# Designing a minibinder for an Aminiphilus Hpt domain-containing protein

Target, possibly a single domain of the protein: MDDGHGENGPAAAVDVEELLSLCDDDGEMLDELLRAFAEDEPRLYGALERAFHAEDFESLAKNAHALKGVLAALAAIPGRDLALALERAGRNANLEEVRRIVPLLREELDRVSRALHVLEGALPHDTSA

Starting binder, 80 residues: SEREKFRKLFERFREFGLKLEENGNITESFFRFFMEKARQKIEEADFEDEEAYTRVYSFLYKMLERFGFDEEEIEEILEE

Folding the sequences together gives this model.
């Protein structure tokens, strides 16, 4: 059964239909969410990364928890799941899991950023029409 | 009154959102966004429409579900 090697691609970084539904297809509201992400992501990931290098698992879990909320708000479910797993690894002081998940979360945050950037060009209030 | 029901719903949602923000579950930027969105939905509600409360409730439910709360947790937050 199958389509051979043509598996569906990886899960989308952002569920665009859900995100646009939250914004009522309003480009101004989407802009506000994109701005919030651009402000919060570098601050939270930076704090998370510093906690990681300091082996400060409490602070790491706290920042992973906040990133989970940011990603949930954007319907960025793969990233939210990674942040949740990282939060749990931090709560358990599981250094091996933390070392495994941190780079995965970085890659996923980059995927989310790219997906959100594409949406800037598709917003109704700034359409190219 | 219908307006009183909406005010109480918003206050419960706001109190919960403040706890999320205090605990680091949500950032200040996203907390402000969700509070403004919730306020807009309530301001747009037609208080003479018998389904307006249900629609606002469902909207807030969906937002909380997005944060990963399950049905029981969401109902505890929104139903008092």
């Amino acid at each position: 059964m199958d389509d051979g090697h043509g598996e569906n691609g990886p899960a989308a970084a952002v569920d665009v239909e859900e995100l646009l539904s939250l914004c009522d297809d309003d480009g101004e509201m989407l802009d506000e969410l994109l701005r919030a992400f651009a402000e919060d992501e570098p601050r939270l990931y930076g704090a998370l990364e510093r906690a990681f290098h300091a082996e400060d698992f409490e602070s790491l879990a706290k920042n992973a928890h906040a990133l989970k909320g940011v990603l949930a708000a954007l319907a960025a479910i793969p990233g939210r799941d990674l942040a949740l797993a990282l939060e749990r690894a931090g709560r358990n002081a599981n250094l091996e899991e933390v070392r495994r998940i941190v780079p995965l979360l970085r890659e996923e945050l980059d995927r989310v950023s790219r997906a959100l950037h594409v949406l800037e060009g598709a917003l109704p209030h700034d359409t190219s029409a | 009154s219908e307006r009183e029901k909406f005010r109480k719903l918003f206050e419960r949602f706001r109190e919960f959102g403040l706890k999320l923000e205090e605990n680091g579950n949500i950032t200040e930027s996203f907390f402000r966004f969700f509070m403004e969105k919730a306020r807009q939905k309530i301001e747009e509600a037609d208080f003479e429409d018998e389904e307006a409360y249900t629609r606002v409730y469902s909207f807030l439910y969906k937002m909380l579900e997005r944060f990963g709360f399950d049905e029981e947790e969401i109902e505890e937050i929104l139903e008092e």

The site is mostly helical. Target residues L22, M29, L33, A36, F37, V70, A73 and L74 form a nonpolar surface, accompanied by H65 and the acidic E18, D24, D26, E28, E32, E39 and D40. The binder faces it with helices 2 and 3 and the loop before helix 2.

All structures and rankings here are computer predictions of binding, not measurements. Each variant is made from, and compared with, the best design so far, and substitutions always refer to the binder.

## Helices 2 and 3

Problem: What does E36K/M63I, one substitution in each helix, do?

Solution: The variant ranks higher and is carried forward. Binder E36 has no steady contact, whereas K36 forms a salt bridge with target E32. Position 63 only grazes target L22 either way. The new charge pair is the likelier cause, though neither substitution is tested alone.

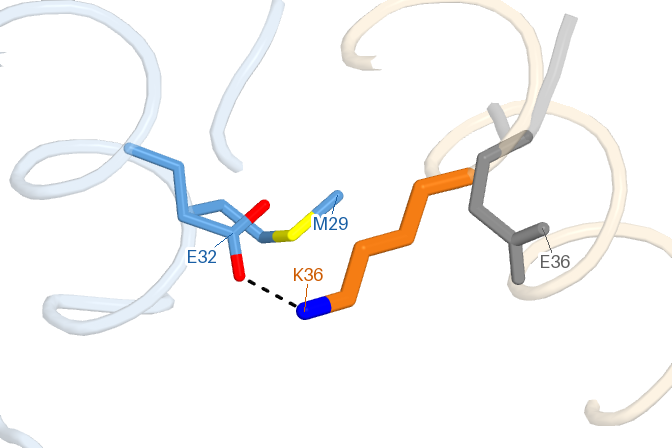
E36K beside target M29 and E32, with the old side chain gray, the new one orange and target residues blue. Each close-up shows one of several predicted models, with close polar atoms joined by dashes; a bond that most other predictions lack is treated as absent in the text.

Problem: How does S29A/F30H/K41F, all in helix 2, fare?

Solution: It ranks far lower, with no reliable pose. Alanine cannot keep S29's hydrogen bonds to target E39 and D40, nor phenylalanine K41's salt bridge to target D24. Polar histidine probably suits F30's largely nonpolar surroundings poorly.

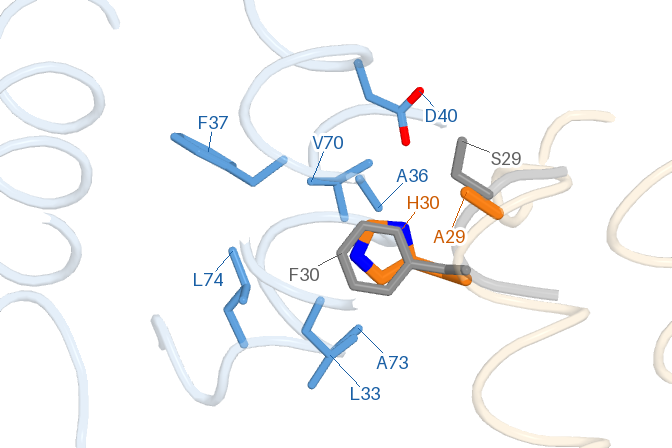
F30H and S29A with target L33, A36, F37, D40 and V70.

Problem: What about S29D/F30N in helix 2, with F67V in helix 3?

Solution: This ranks far lower, and its placement is uncertain. Binder D29 may repel target E39 and D40. The other substitutions remove aromatic rings, including the one resting on target G69 and A73.

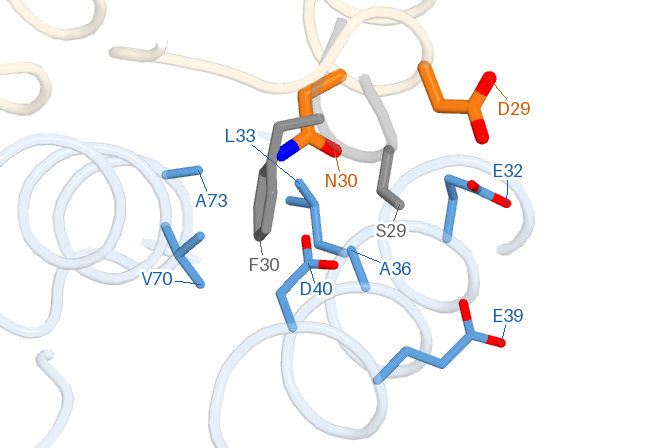
F30N and S29D with target L33, A36, E39 and D40.

Problem: What follows from K37E/Q40L in helix 2, with R66E in helix 3?

Solution: The ranking is far lower, without a dependable pose. Binder K37 and R66 pair with target D24 and E18, so glutamates plausibly turn attraction into repulsion. Binder Q40 has only a marginal contact with target M29 to lose.

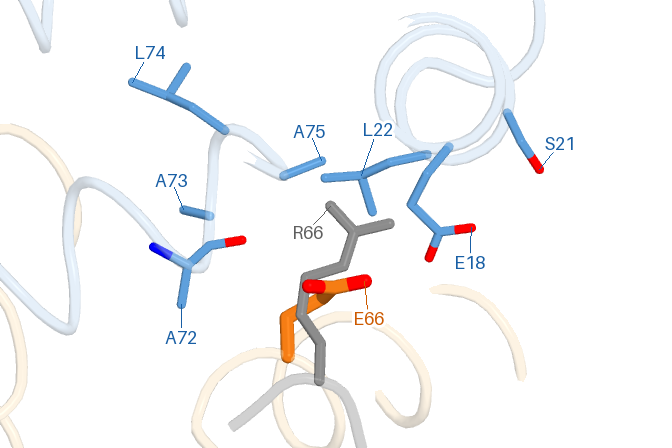
R66E with target E18, L22, A72 and A73.

Problem: How does F30M/F59Y, spanning both helices, compare?

Solution: It ranks far lower. Binder M30 still meets target L33, A36 and V70, but loses F37, D40, A73 and L74, suggesting that a flexible chain cannot replace the broad ring. Binder Y59 adds a hydrogen bond to target L22's backbone, while R66 stops packing against target A73.

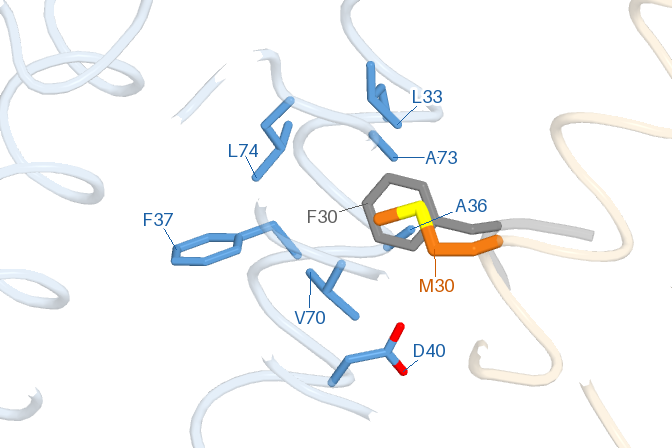
F30M with target L33, F37, V70, A73 and L74.

Problem: What does K41R alone do in helix 2?

Solution: The variant ranks lower. Lysine and arginine both form a salt bridge with target D24, so the contacts do not explain the drop.

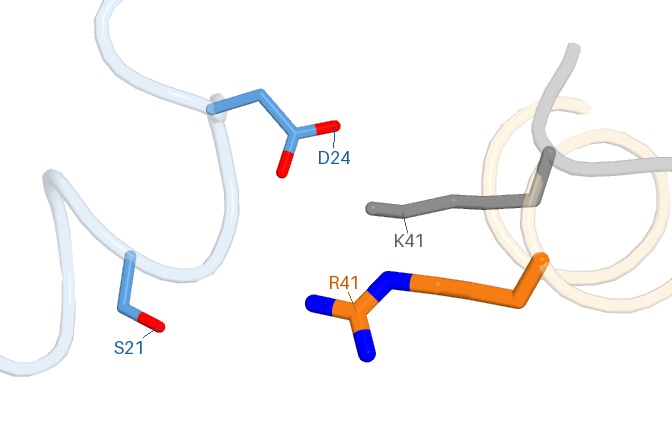
K41R with target S21 and D24.

## The loop and the helical face

Problem: Where does N25T/T27F in the loop, with K37L in helix 2, land?

Solution: It ranks far lower and cannot be placed reliably. Phenylalanine lacks the hydroxyl for T27's hydrogen bond to target D40, and leucine lacks the charge for K37's bridge to target D24. These losses may matter more than N25's faint contact with target H65 and G69.

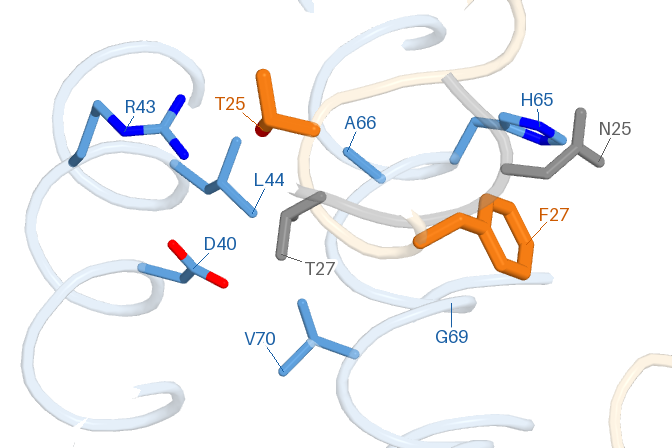
T27F and N25T laid onto the earlier design's pose, with target D40, H65 and G69.

Problem: What happens with G24Q/F30V/F59V, across the loop and both helices?

Solution: The result ranks far lower, with no clear pose. Valine is nonpolar but probably too short to reproduce F30's packing or F59's contact with target L22. Glutamine may also constrain the loop near target H65 and A66.

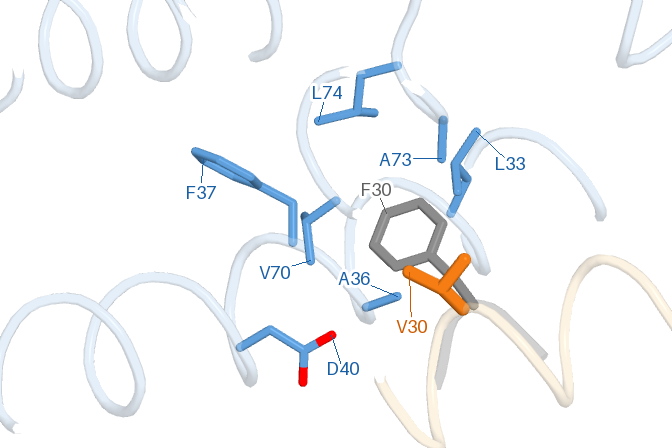
F30V with target L33, F37, V70 and L74.

Problem: How does F34S/K41I/R66E, in the two helices, perform?

Solution: It ranks far lower, and the pose is unresolved. The ring against target L22 and A73 goes, as do the positive partners of target D24 and E18. Any of these losses could contribute.

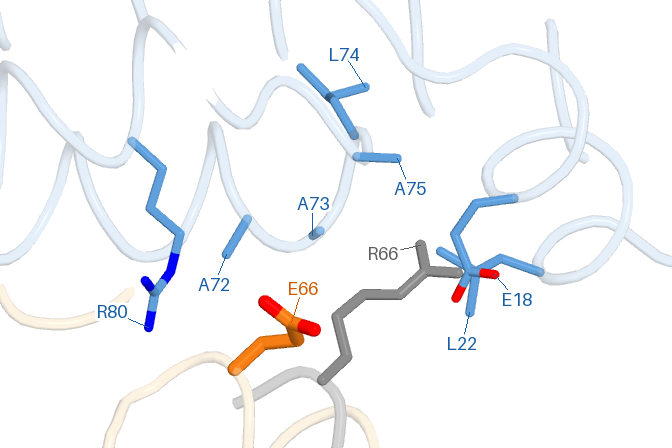
R66E with target E18, L22, A72 and A73.

Problem: What is the effect of S29T/F33V/K41R along helix 2?

Solution: This variant ranks far higher and becomes the best design so far. Binder T29 keeps the hydrogen bond to target D40 and adds packing there, giving up the bond to target E39. The smaller V33 retains target E32 and L33 but leaves M29. Binder R41 keeps the bridge to target D24 and adds a hydrogen bond to target C23's backbone.

Elsewhere, binder F34 shifts from target L22 to M29 and L33, and binder K36 gains a bridge to target E28. Binder K37 and F59 part from target D24 and L22, respectively. Since K41R alone ranks lower, repacking around positions 29 and 33 probably contributes, although their shares cannot be separated.

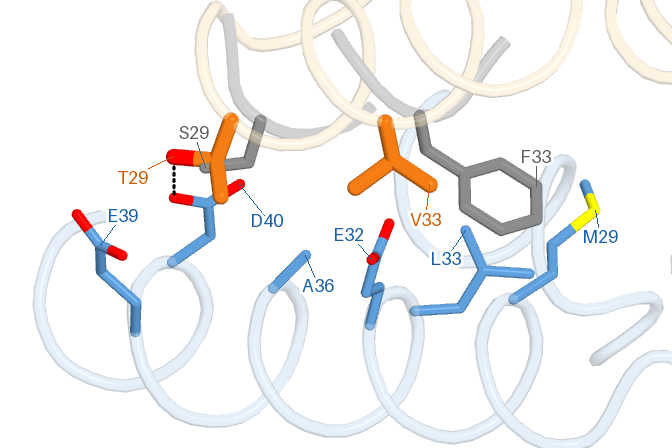
S29T and F33V with target M29, E32, L33, A36 and D40.

Problem: Staying in helix 2, what does F34Y/R41E do?

Solution: It ranks far lower. Binder Y34 keeps target M29 but loses L33 and A73, and E41 holds neither target C23 nor D24. Binder K37 also loses a bridge to target E28. A hydroxyl in a nonpolar patch and an acid near another acid are both plausible causes.

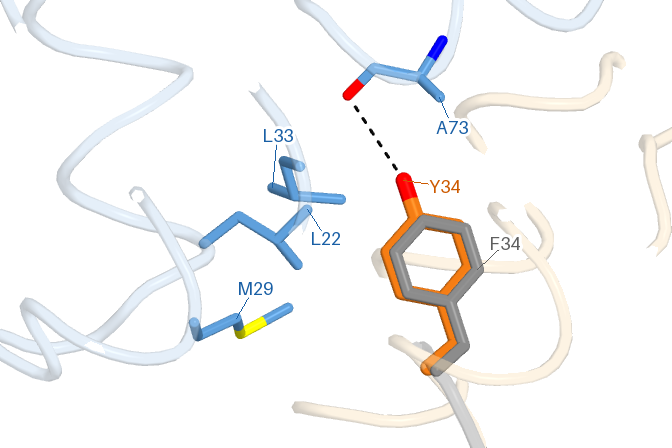
F34Y with target L22, M29, L33 and A73.

Problem: How does F30I/Q40A/F59Q, across both helices, rank?

Solution: It comes out far lower. Of F30's target partners, I30 keeps only A36 and A73, suggesting that hydrophobicity without the ring's shape is insufficient. Binder Q59 trades packing against target M29 for a hydrogen bond to target L22's backbone, and A40 loses a faint contact with target E28. Binder F34 also leaves target L33.

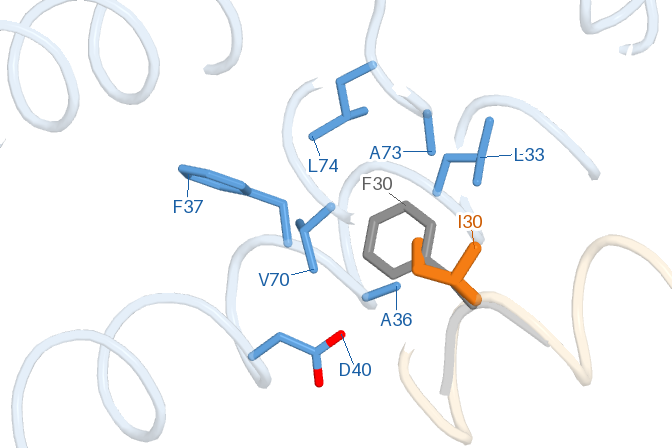
F30I with target L33, A36, F37, V70 and A73.

## The polar rim and the nonpolar centre

Problem: What does K62R change in helix 3?

Solution: The rank is about the same, and K62 stays. Lysine skims target S21 and L22, while arginine donates a hydrogen bond to target S21's backbone. Such a bond may add little where water competes for it.

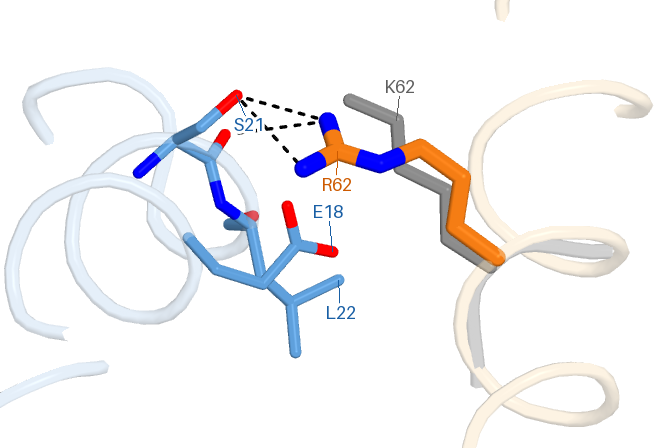
K62R with target E18, S21 and L22.

Problem: What about Q40K/K62N, one in each helix?

Solution: The variant ranks roughly level and is not kept. Binder K40 gains a salt bridge with target E28, and N62 only brushes target L22. The bridge may be redundant, since binder K36 and K37 already pair with that glutamate.

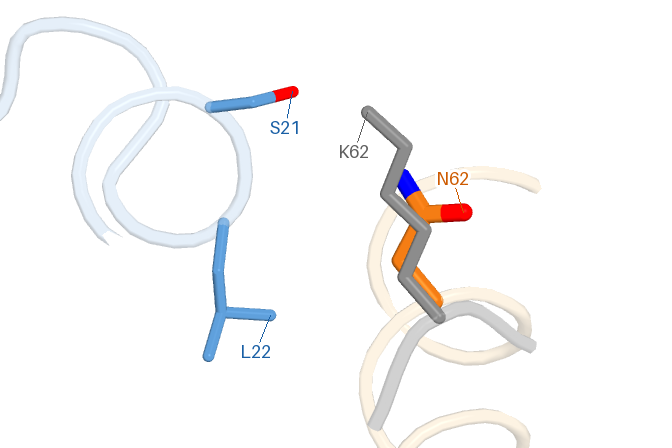
K62N with target S21 and L22.

Problem: How does F30V/F59Y fare on the nonpolar surface?

Solution: It ranks far lower. Binder V30 reaches only target V70, and Y59 exchanges target M29 for a hydrogen bond to target L22's backbone. Binder K37 switches from target E28 to D24, while binder R41 and R66 lose backbone bonds to target C23 and E18. Lost packing probably unsettles the interface, but either substitution could contribute.

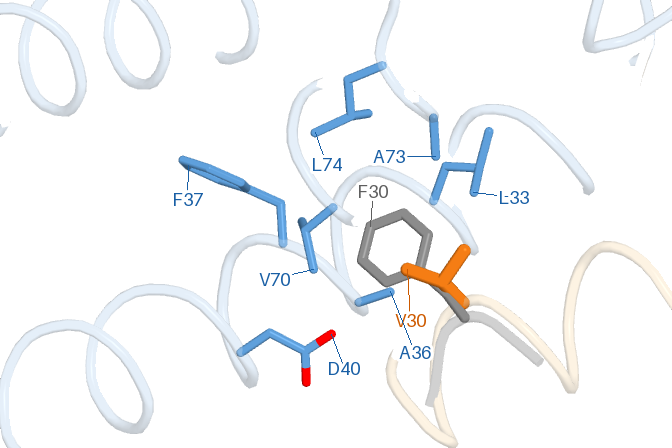
F30V with target L33, F37, V70 and L74.

Problem: What does N25D do in the loop?

Solution: It ranks higher and is carried forward. Binder N25 only grazes target H65 and G69, whereas D25 hydrogen-bonds to that histidine. This substitution is tested alone, and its charged carboxylate is plausibly a better acceptor than the amide.

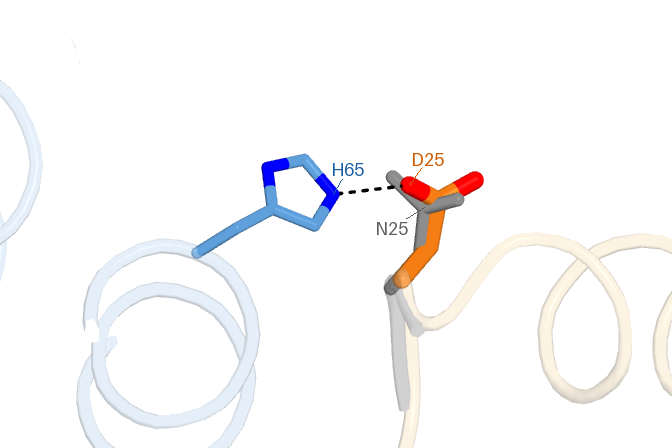
N25D with target H65.

Problem: What comes of K37F/R66A, in helices 2 and 3?

Solution: The rank is essentially unchanged, so neither is kept. Binder F37 gives up bridges to target D26 and E28 but lies against target E28, M29 and E32. Binder A66 loses arginine's bonds to target E18 and A73 and its packing against target L22. Binder I63 and F67 gain packing against target L22 and A73, respectively, which may compensate.

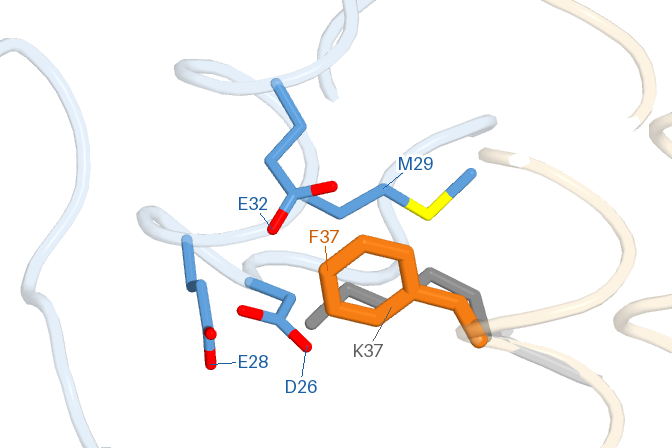
K37F with target D26, E28, M29 and E32.

## The whole interface

The best design overall carries N25D/S29T/F33V/E36K/K41R/M63I. It ranks far higher than the start, and its interface is predicted with confidence.

Final binder: SEREKFRKLFERFREFGLKLEENGDITETFFRVFMKKARQRIEEADFEDEEAYTRVYSFLYKILERFGFDEEEIEEILEE

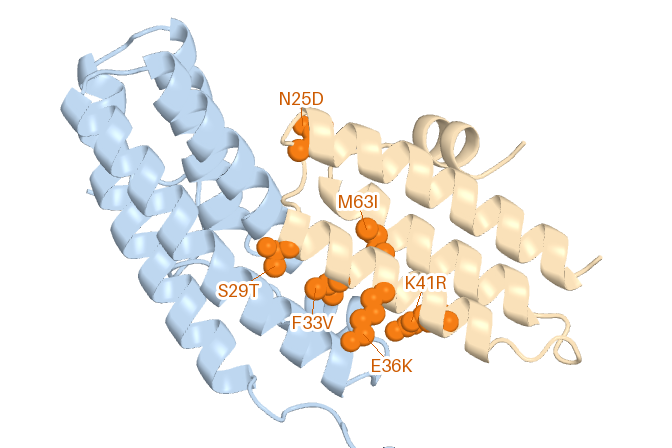
The final complex, with the target pale blue, the binder pale orange and side chains that differ from the start as orange spheres.

The predictions favor phenylalanine at binder position 30, against target L33, A36, F37, V70, A73 and L74, with binder F34 and F59 extending the nonpolar face. Every variant replacing one of these rings ranks far lower, though always with other substitutions present. Position 33 can be smaller, as valine shows.

Around that centre, they favor aspartate at binder position 25 for target H65, threonines at 27 and 29 for target D40, and positive side chains at 36 and 41 for the target's acidic stretch from D24 to E32. Binder K37 and R66 also pair with acids, but can be replaced together by phenylalanine and alanine with little change. Position 62 tolerates both alternatives tried.

The predictions argue against shrinking the central rings or making them polar, and against placing acids opposite the target's acids. An extra hydrogen bond or salt bridge does not by itself guarantee better predicted binding.